User: The target is a bacterial carboxymuconolactone decarboxylase-like domain-containing protein: MKKYNPRLQAAIFEVVDNQMSAGDPPETKETFERLLGEGFSKEDVKKLIGQAICVEIYCIGKYREEFDRERYIRNLRNLPKEPEE

The starting nanobody is: QVQLQESGGGLVQAGGSLRLSCAASGGTFSRYTMGWFRQAPGKEREFVAASRSIFSQTYYADSVRGRFTISRDNAKNTVYLEMNSLKPEDTAVYYCAAADDLNLFVRAPDEYDFWGQGTQVTVSS

The two are predicted to dock like this:
Amino acid sequence: MKKYNPRLQAAIFEVVDNQMSAGDPPETKETFERLLGEGFSKEDVKKLIGQAICVEIYCIGKYREEFDRERYIRNLRNLPKEPEE
Amino acid sequence: QVQLQESGGGLVQAGGSLRLSCAASGGTFSRYTMGWFRQAPGKEREFVAASRSIFSQTYYADSVRGRFTISRDNAKNTVYLEMNSLKPEDTAVYYCAAADDLNLFVRAPDEYDFWGQGTQVTVSS
């Protein structure tokens, strides 16, 4: 089983970086700064935020949902707890 | 399937501006990442910009960031590339392309399933 894909991680990190640059949602940068303050490395913070992004991608693909902004923000606020569907 | 038609290319002086349009038909436009690529003679096709519908993401090549703006109008099934501060090195055939919006690899041309015919942009000194 593949636990890690460097190409996929780079693509997800770019989504995180773009959210922070745009300030949309503003909670992404807020979460990034919070988790840094809690002692996580920059790379680990992007991985944690990436888990919340993956939940949204999974739900959109599997259940044919639309992006759920409220769920995404809730999951960001609860990090480092595992994001929920 | 999805058909794409670019327009708006032409000849412009360095420092000038152009707006490219790409009209899409067939399929559901809001479920696609729309990309712009360009190819100069003797060079490989290179990424310019992309608009992903999921998360409202926009992506730019470093060489155009700050000068080019991608936008989309889902009601018109159209993506735009506003090109400002044009340079001679921007001279190329510009291609519109579409990929599944869940495909995260927006910068790779081989990840795009549908392509337009291209429109020539020429920037003179």

Where do they meet?

Expert: The site is mostly helical. The nanobody's CDR2 and CDR3 loops cover a hydrophobic patch that includes target Leu8, Ala11, Val15, Ile57, Ile60 and Phe67, and make polar contacts with target Arg7, Glu14 and Asn18. Numbering runs sequentially along each chain, not by an antibody scheme. All structures and binding effects here are computed predictions, not experimental measurements.

User: What does F55L/R107K do to the nanobody?

Expert: This variant ranks far lower than the start, our reference until something outranks it. In CDR2, Phe55 lies against target Val15, Ile53, Glu56 and Phe67, while Arg107 in CDR3 forms a salt bridge with target Glu14. The replacements preserve hydrophobicity and charge, yet no reliable binding pose emerges. This pair alone cannot show which is responsible.

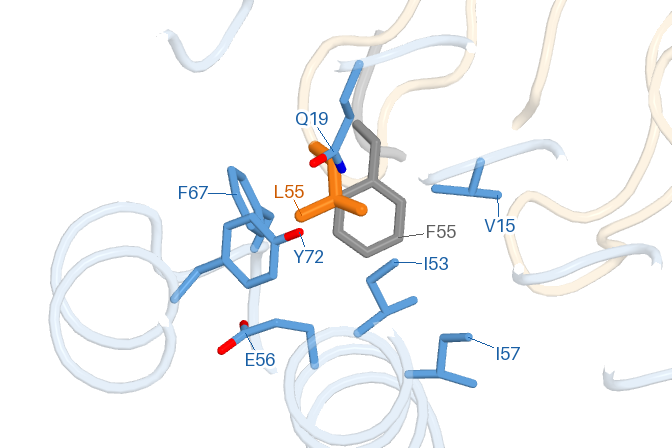
F55L near target Val15, Ile53 and Phe67, with the old side chain gray, the new one orange and target residues blue. These views use one predicted model apiece and draw its polar contacts as dashes; only those that persist from model to model count as bonds in the text.

User: What about L104F?

Expert: It is expected to be a weaker binder. Leu104 in CDR3 rests on target Ile57, and with phenylalanine the placement becomes uncertain. Both are hydrophobic, so the larger, rigid ring may be the wrong shape here.

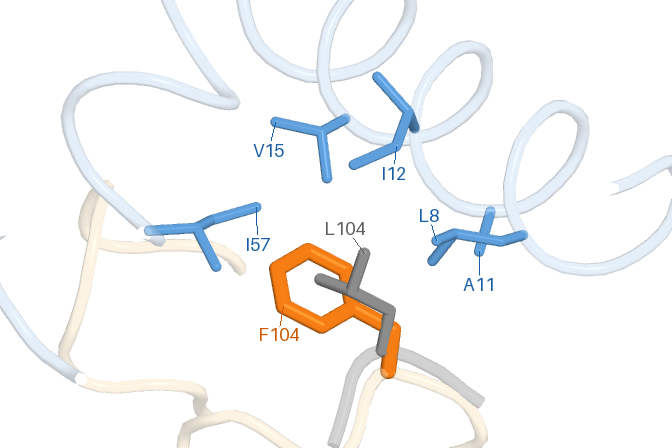
L104F beside target Ala11, Ile12 and Ile57.

User: How does F105L/R107F fare?

Expert: By the model, it is much less likely to bind. Phe105 in CDR3 covers target Arg7, Leu8 and Ala11, and binder Arg107 pairs with target Glu14. The variant has no dependable pose. Leucine offers less packing surface and phenylalanine cannot form a salt bridge, so either change could contribute.

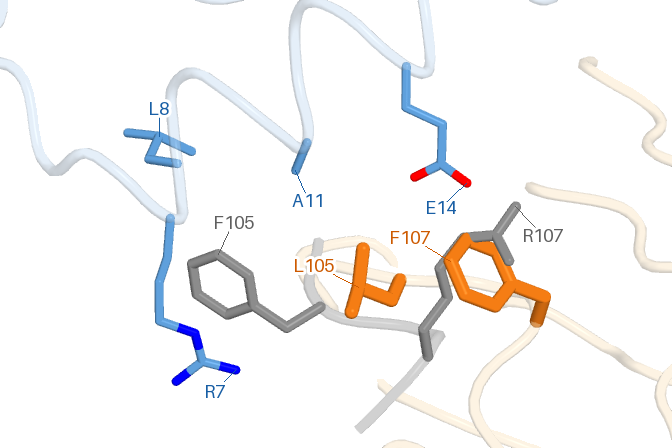
F105L/R107F with target Arg7, Leu8, Ala11 and Glu14.

User: And T58G?

Expert: That replacement is predicted to be harmful. Thr58 in CDR2 hydrogen-bonds to target Asn18 through its backbone. Glycine keeps those backbone atoms, but the complex is no longer confidently modelled. Its flexibility may loosen the segment that presents the bond.

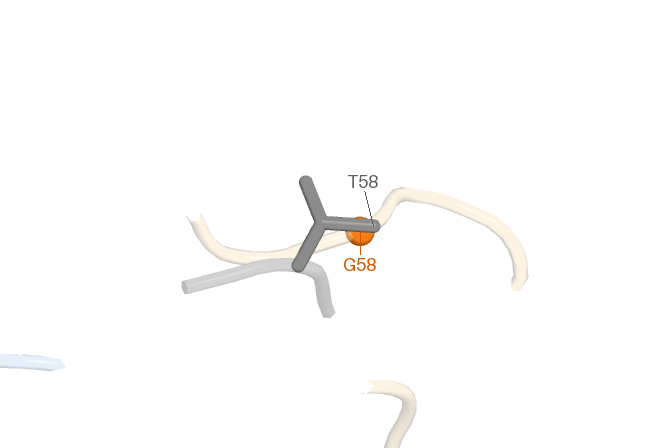
T58G, with no target residue close enough to draw.

User: What happens with F55L alone?

Expert: It ranks far lower, so this replacement is enough to damage the starting design without R107K. The ring's contacts with target Val15, Ile53, Glu56 and Phe67 give way to an uncertain pose. In this loop context, leucine may cover too little of the patch.

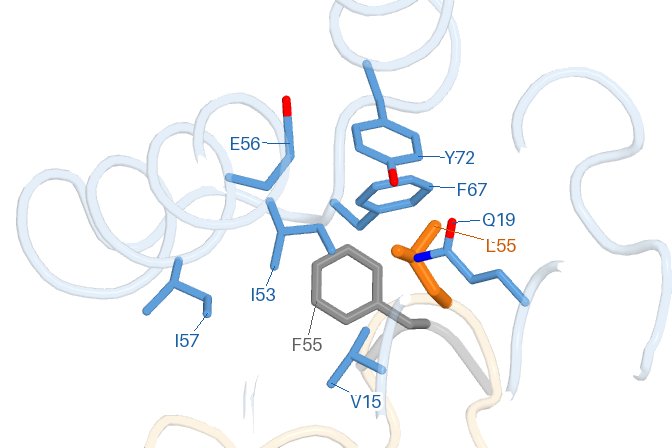
F55L near target Val15, Ile53, Glu56 and Phe67.

User: What is the effect of Y59S?

Expert: A weaker binder is expected. Tyr59 in CDR2 leans on target Glu14, whereas the serine variant cannot be placed reliably. Serine retains a hydroxyl, which suggests that the broad ring is the useful part.

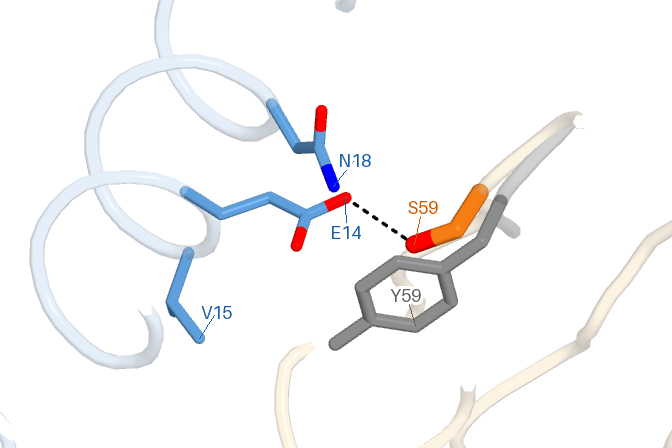
Y59S beside target Glu14, Val15 and Asn18.

User: How about R52Q?

Expert: It ranks higher and becomes the reference. Arg52 in CDR2 has no consistent target contact, and glutamine only grazes target Val15. Elsewhere, binder Gln57 shifts its packing from target Val15 to Asn18, binder Leu102 reaches target Ile57, and binder Phe55 leaves target Glu56. Removing a long, charged side chain beside a hydrophobic patch may let the loops settle differently.

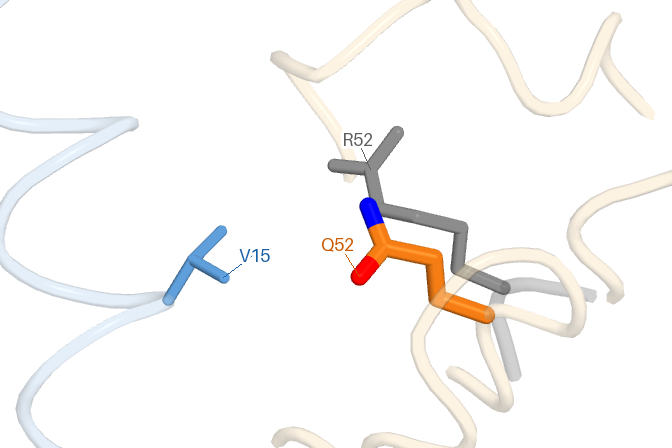
R52Q near target Val15.

User: With Gln52 in place, what does S53K/F55L do?

Expert: The pair is predicted to be helpful, and both are carried forward. Neither serine nor lysine at CDR2 position 53 contacts the target steadily. Leu55 keeps target Val15 and Phe67 but gives up the ring's contacts with Ile53 and Ile57. Binder Gln57 returns to target Val15 and hydrogen-bonds to Asn18. Since F55L is harmful in the starting design, its effect apparently depends on Gln52, Lys53 or both.

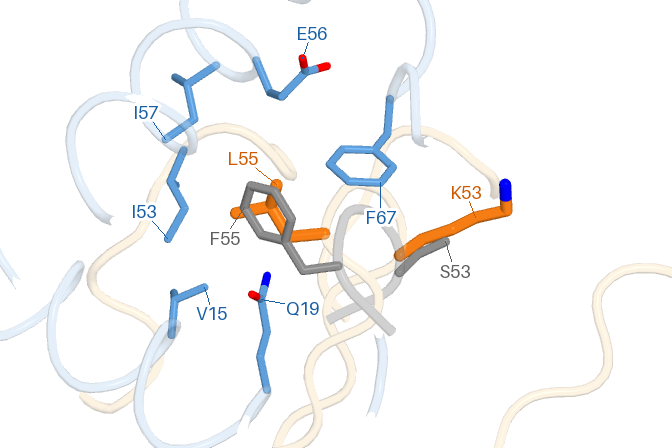
S53K/F55L with target Val15, Ile53, Ile57 and Phe67.

User: What about R31S/L104F/F105Y?

Expert: This variant is expected to be a much weaker binder. In the reference, Arg31 in CDR1 pairs with target Glu66, Leu104 meets target Ile57, and Phe105 covers target Arg7, Leu8 and Ala11. No trustworthy pose remains. L104F is already suspect, but the lost charge or added hydroxyl could also matter.

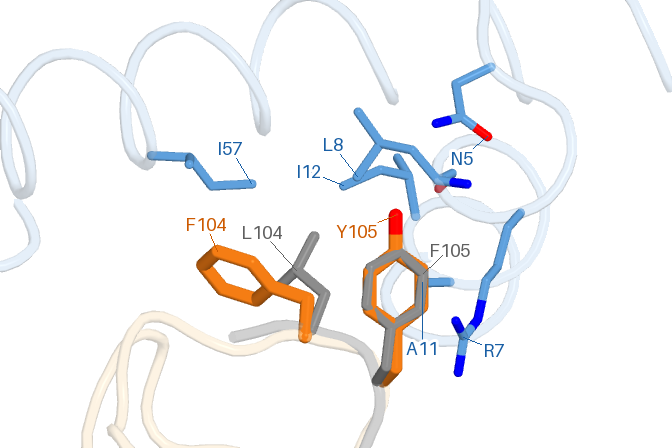
L104F/F105Y near target Arg7, Leu8, Ala11 and Ile57.

User: How does I54L/S56H/Y59W compare?

Expert: It is more likely to bind, by the model, and all three CDR2 replacements enter the reference. Leu54 rests on target Ile60, as isoleucine does. Where Ser56 has no steady partner, histidine hydrogen-bonds to target Glu66 and lies against Phe67. Trp59 extends tyrosine's coverage from target Glu14 to Val15 and Asn18. Binder Lys53 also gains a salt bridge with target Glu66. The larger rings plausibly fill unused space, though this variant cannot apportion the credit.

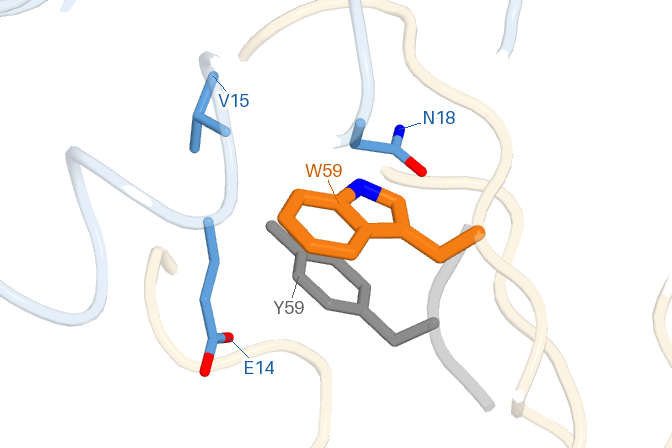
Y59W beside target Glu14, Val15 and Asn18.

User: And D101N?

Expert: It ranks far lower. Neither aspartate nor asparagine at this CDR3 position holds a target contact, so direct contacts don't explain the drop. However, binder Lys53 and His56 both lose target Glu66, and binder Leu55 loses target Val15. The aspartate's charge may help organize the binding loops.

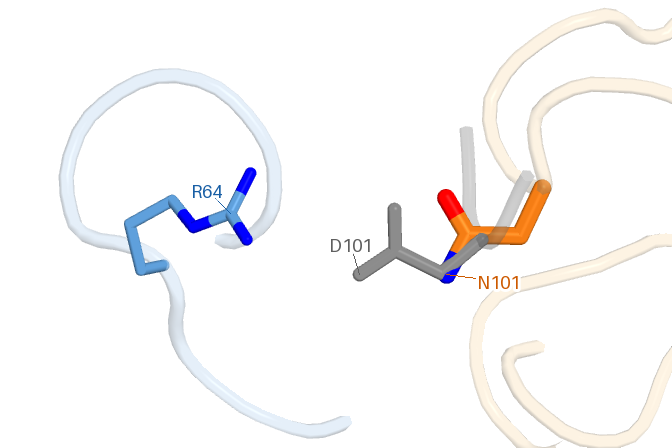
D101N near target Arg64.

User: What does R107T do?

Expert: It is predicted to be harmless, ranking about level, and the reference keeps arginine. Threonine only brushes target Glu14, losing the salt bridge, while binder Asp110 gains one with target Arg7 and binder Glu111 packs against that same arginine. These gains may offset the loss.

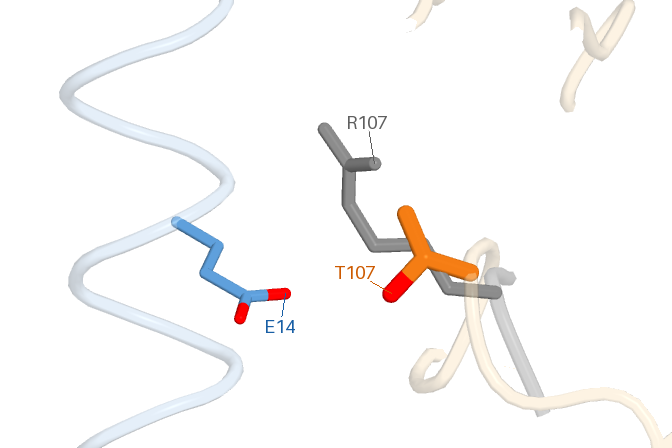
R107T beside target Glu14.

User: How does L55I fare?

Expert: The model makes it less likely to bind. Leu55 sits against target Val15 and Phe67, whereas isoleucine merely skims target Ile57, Ile60 and Phe67. The links from binder Lys53 and His56 to target Glu66 also disappear. The two side chains are equal in size, so branching next to the backbone probably fits this spot less well.

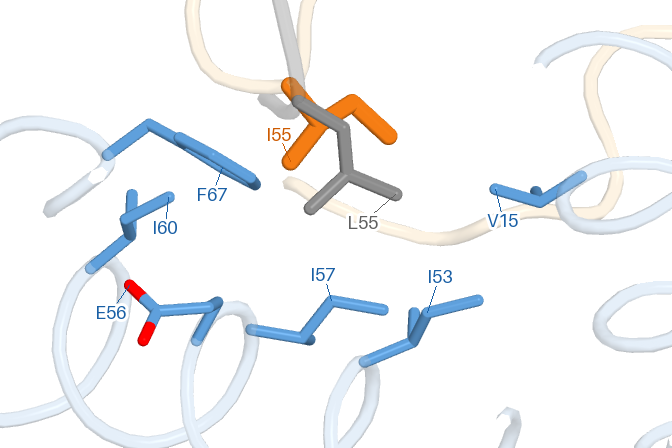
L55I among target Val15, Ile57, Ile60 and Phe67.

User: What about W59Y?

Expert: Restoring tyrosine ranks lower. It keeps target Glu14 but loses tryptophan's reach to Val15 and Asn18, and binder His56 loses its hydrogen bond to target Glu66. This isolates a contribution from Trp59, probably through its wider ring system, and agrees with the serine result.

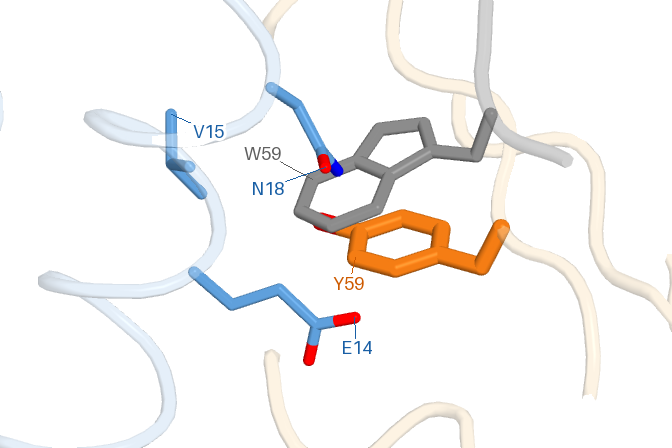
W59Y with target Glu14, Val15 and Asn18.

User: What is the effect of L104I?

Expert: A stronger binder is expected, and this becomes the reference. Leucine here contacts target Ala11, Ile12 and Ile57; isoleucine keeps all three and adds Val15. Binder Asp110 and Glu111 also gain contacts with target Arg7. Taken with L104F, this suggests that the hollow between the helices suits a compact aliphatic side chain, with isoleucine's branching the closer fit.

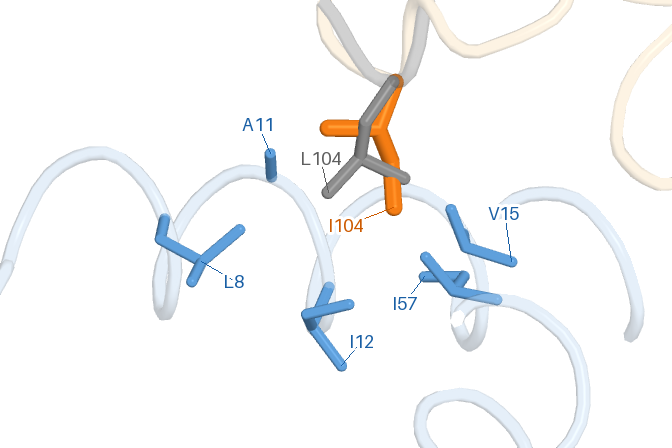
L104I among target Ala11, Ile12, Val15 and Ile57.

User: And L55A?

Expert: It is predicted to be very harmful. Leucine's packing against target Val15 and Phe67 gives way to a complex that cannot be modelled with confidence. A lone methyl group is presumably too short to span those residues.

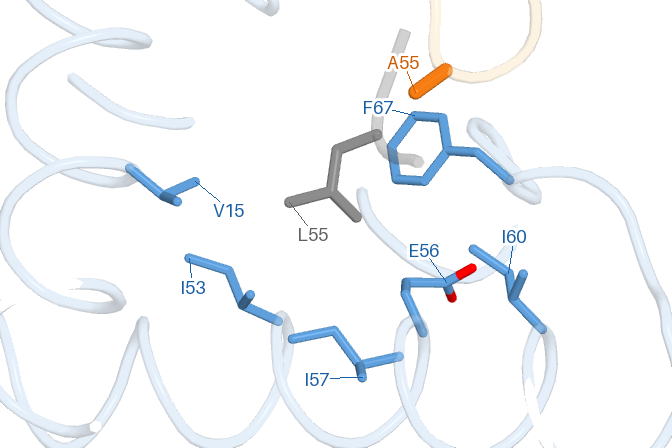
L55A, laid onto the earlier design's pose, near target Val15 and Phe67.

User: How does L102A/A108N compare?

Expert: This CDR3 pair ranks far lower. Leu102 lightly touches target Ile60 and Gly61, while alanine has no steady contact. Position 108 grazes target Arg7 either way. Binder Ile104 loses target Ile57, and binder Asp110 and Glu111 each lose a contact with target Arg7. The loop may shift, but neither replacement can be singled out.

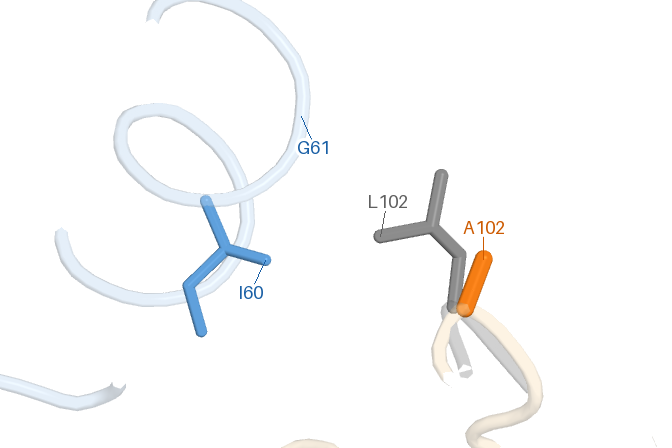
L102A near target Ile60 and Gly61.

User: Which design is best overall?

Expert: The one carrying R52Q/S53K/I54L/F55L/S56H/Y59W/L104I, which ranks far higher than the start and has a confidently predicted interface. Its sequence is: QVQLQESGGGLVQAGGSLRLSCAASGGTFSRYTMGWFRQAPGKEREFVAASQKLLHQTWYADSVRGRFTISRDNAKNTVYLEMNSLKPEDTAVYYCAAADDLNIFVRAPDEYDFWGQGTQVTVSS

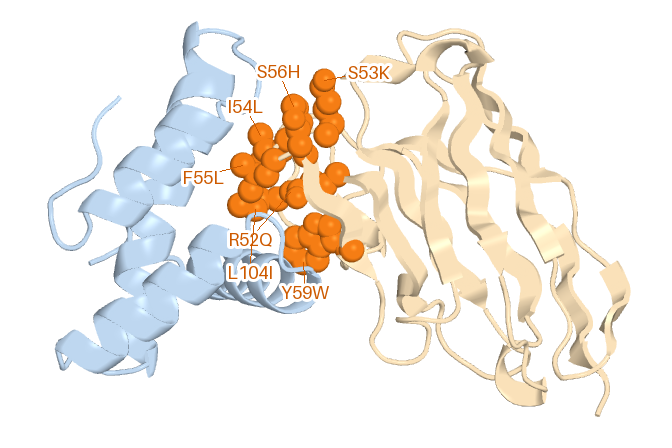
The whole final complex, with the target pale blue, the binder pale orange and side chains that differ from the start as orange spheres.

User: What does this target want from a binder?

Expert: The predictions favor a closely fitted hydrophobic center: binder Ile104 against target Ala11, Ile12, Val15 and Ile57, binder Leu55 against target Val15 and Phe67, and binder Leu54 on target Ile60. Broad aromatic rings flank it, with Trp59 over target Glu14, Val15 and Asn18, and Phe105 over target Arg7, Leu8 and Ala11.

At the rim, they favor complementary polar groups: binder Lys53 and His56 for target Glu66, binder Asp110 and Glu111 for target Arg7, and the backbone of binder Thr58 for target Asn18. Within the binder, Gln52 and Asp101 are preferred despite little direct contact, while position 107 tolerates threonine.

The binder changes to avoid, by the model, are alanine or isoleucine at 55, glycine at 58, smaller side chains at 59, asparagine at 101, phenylalanine at 104, and L102A/A108N together. Context matters too: Leu55 appears in favored designs only alongside Gln52 and Lys53.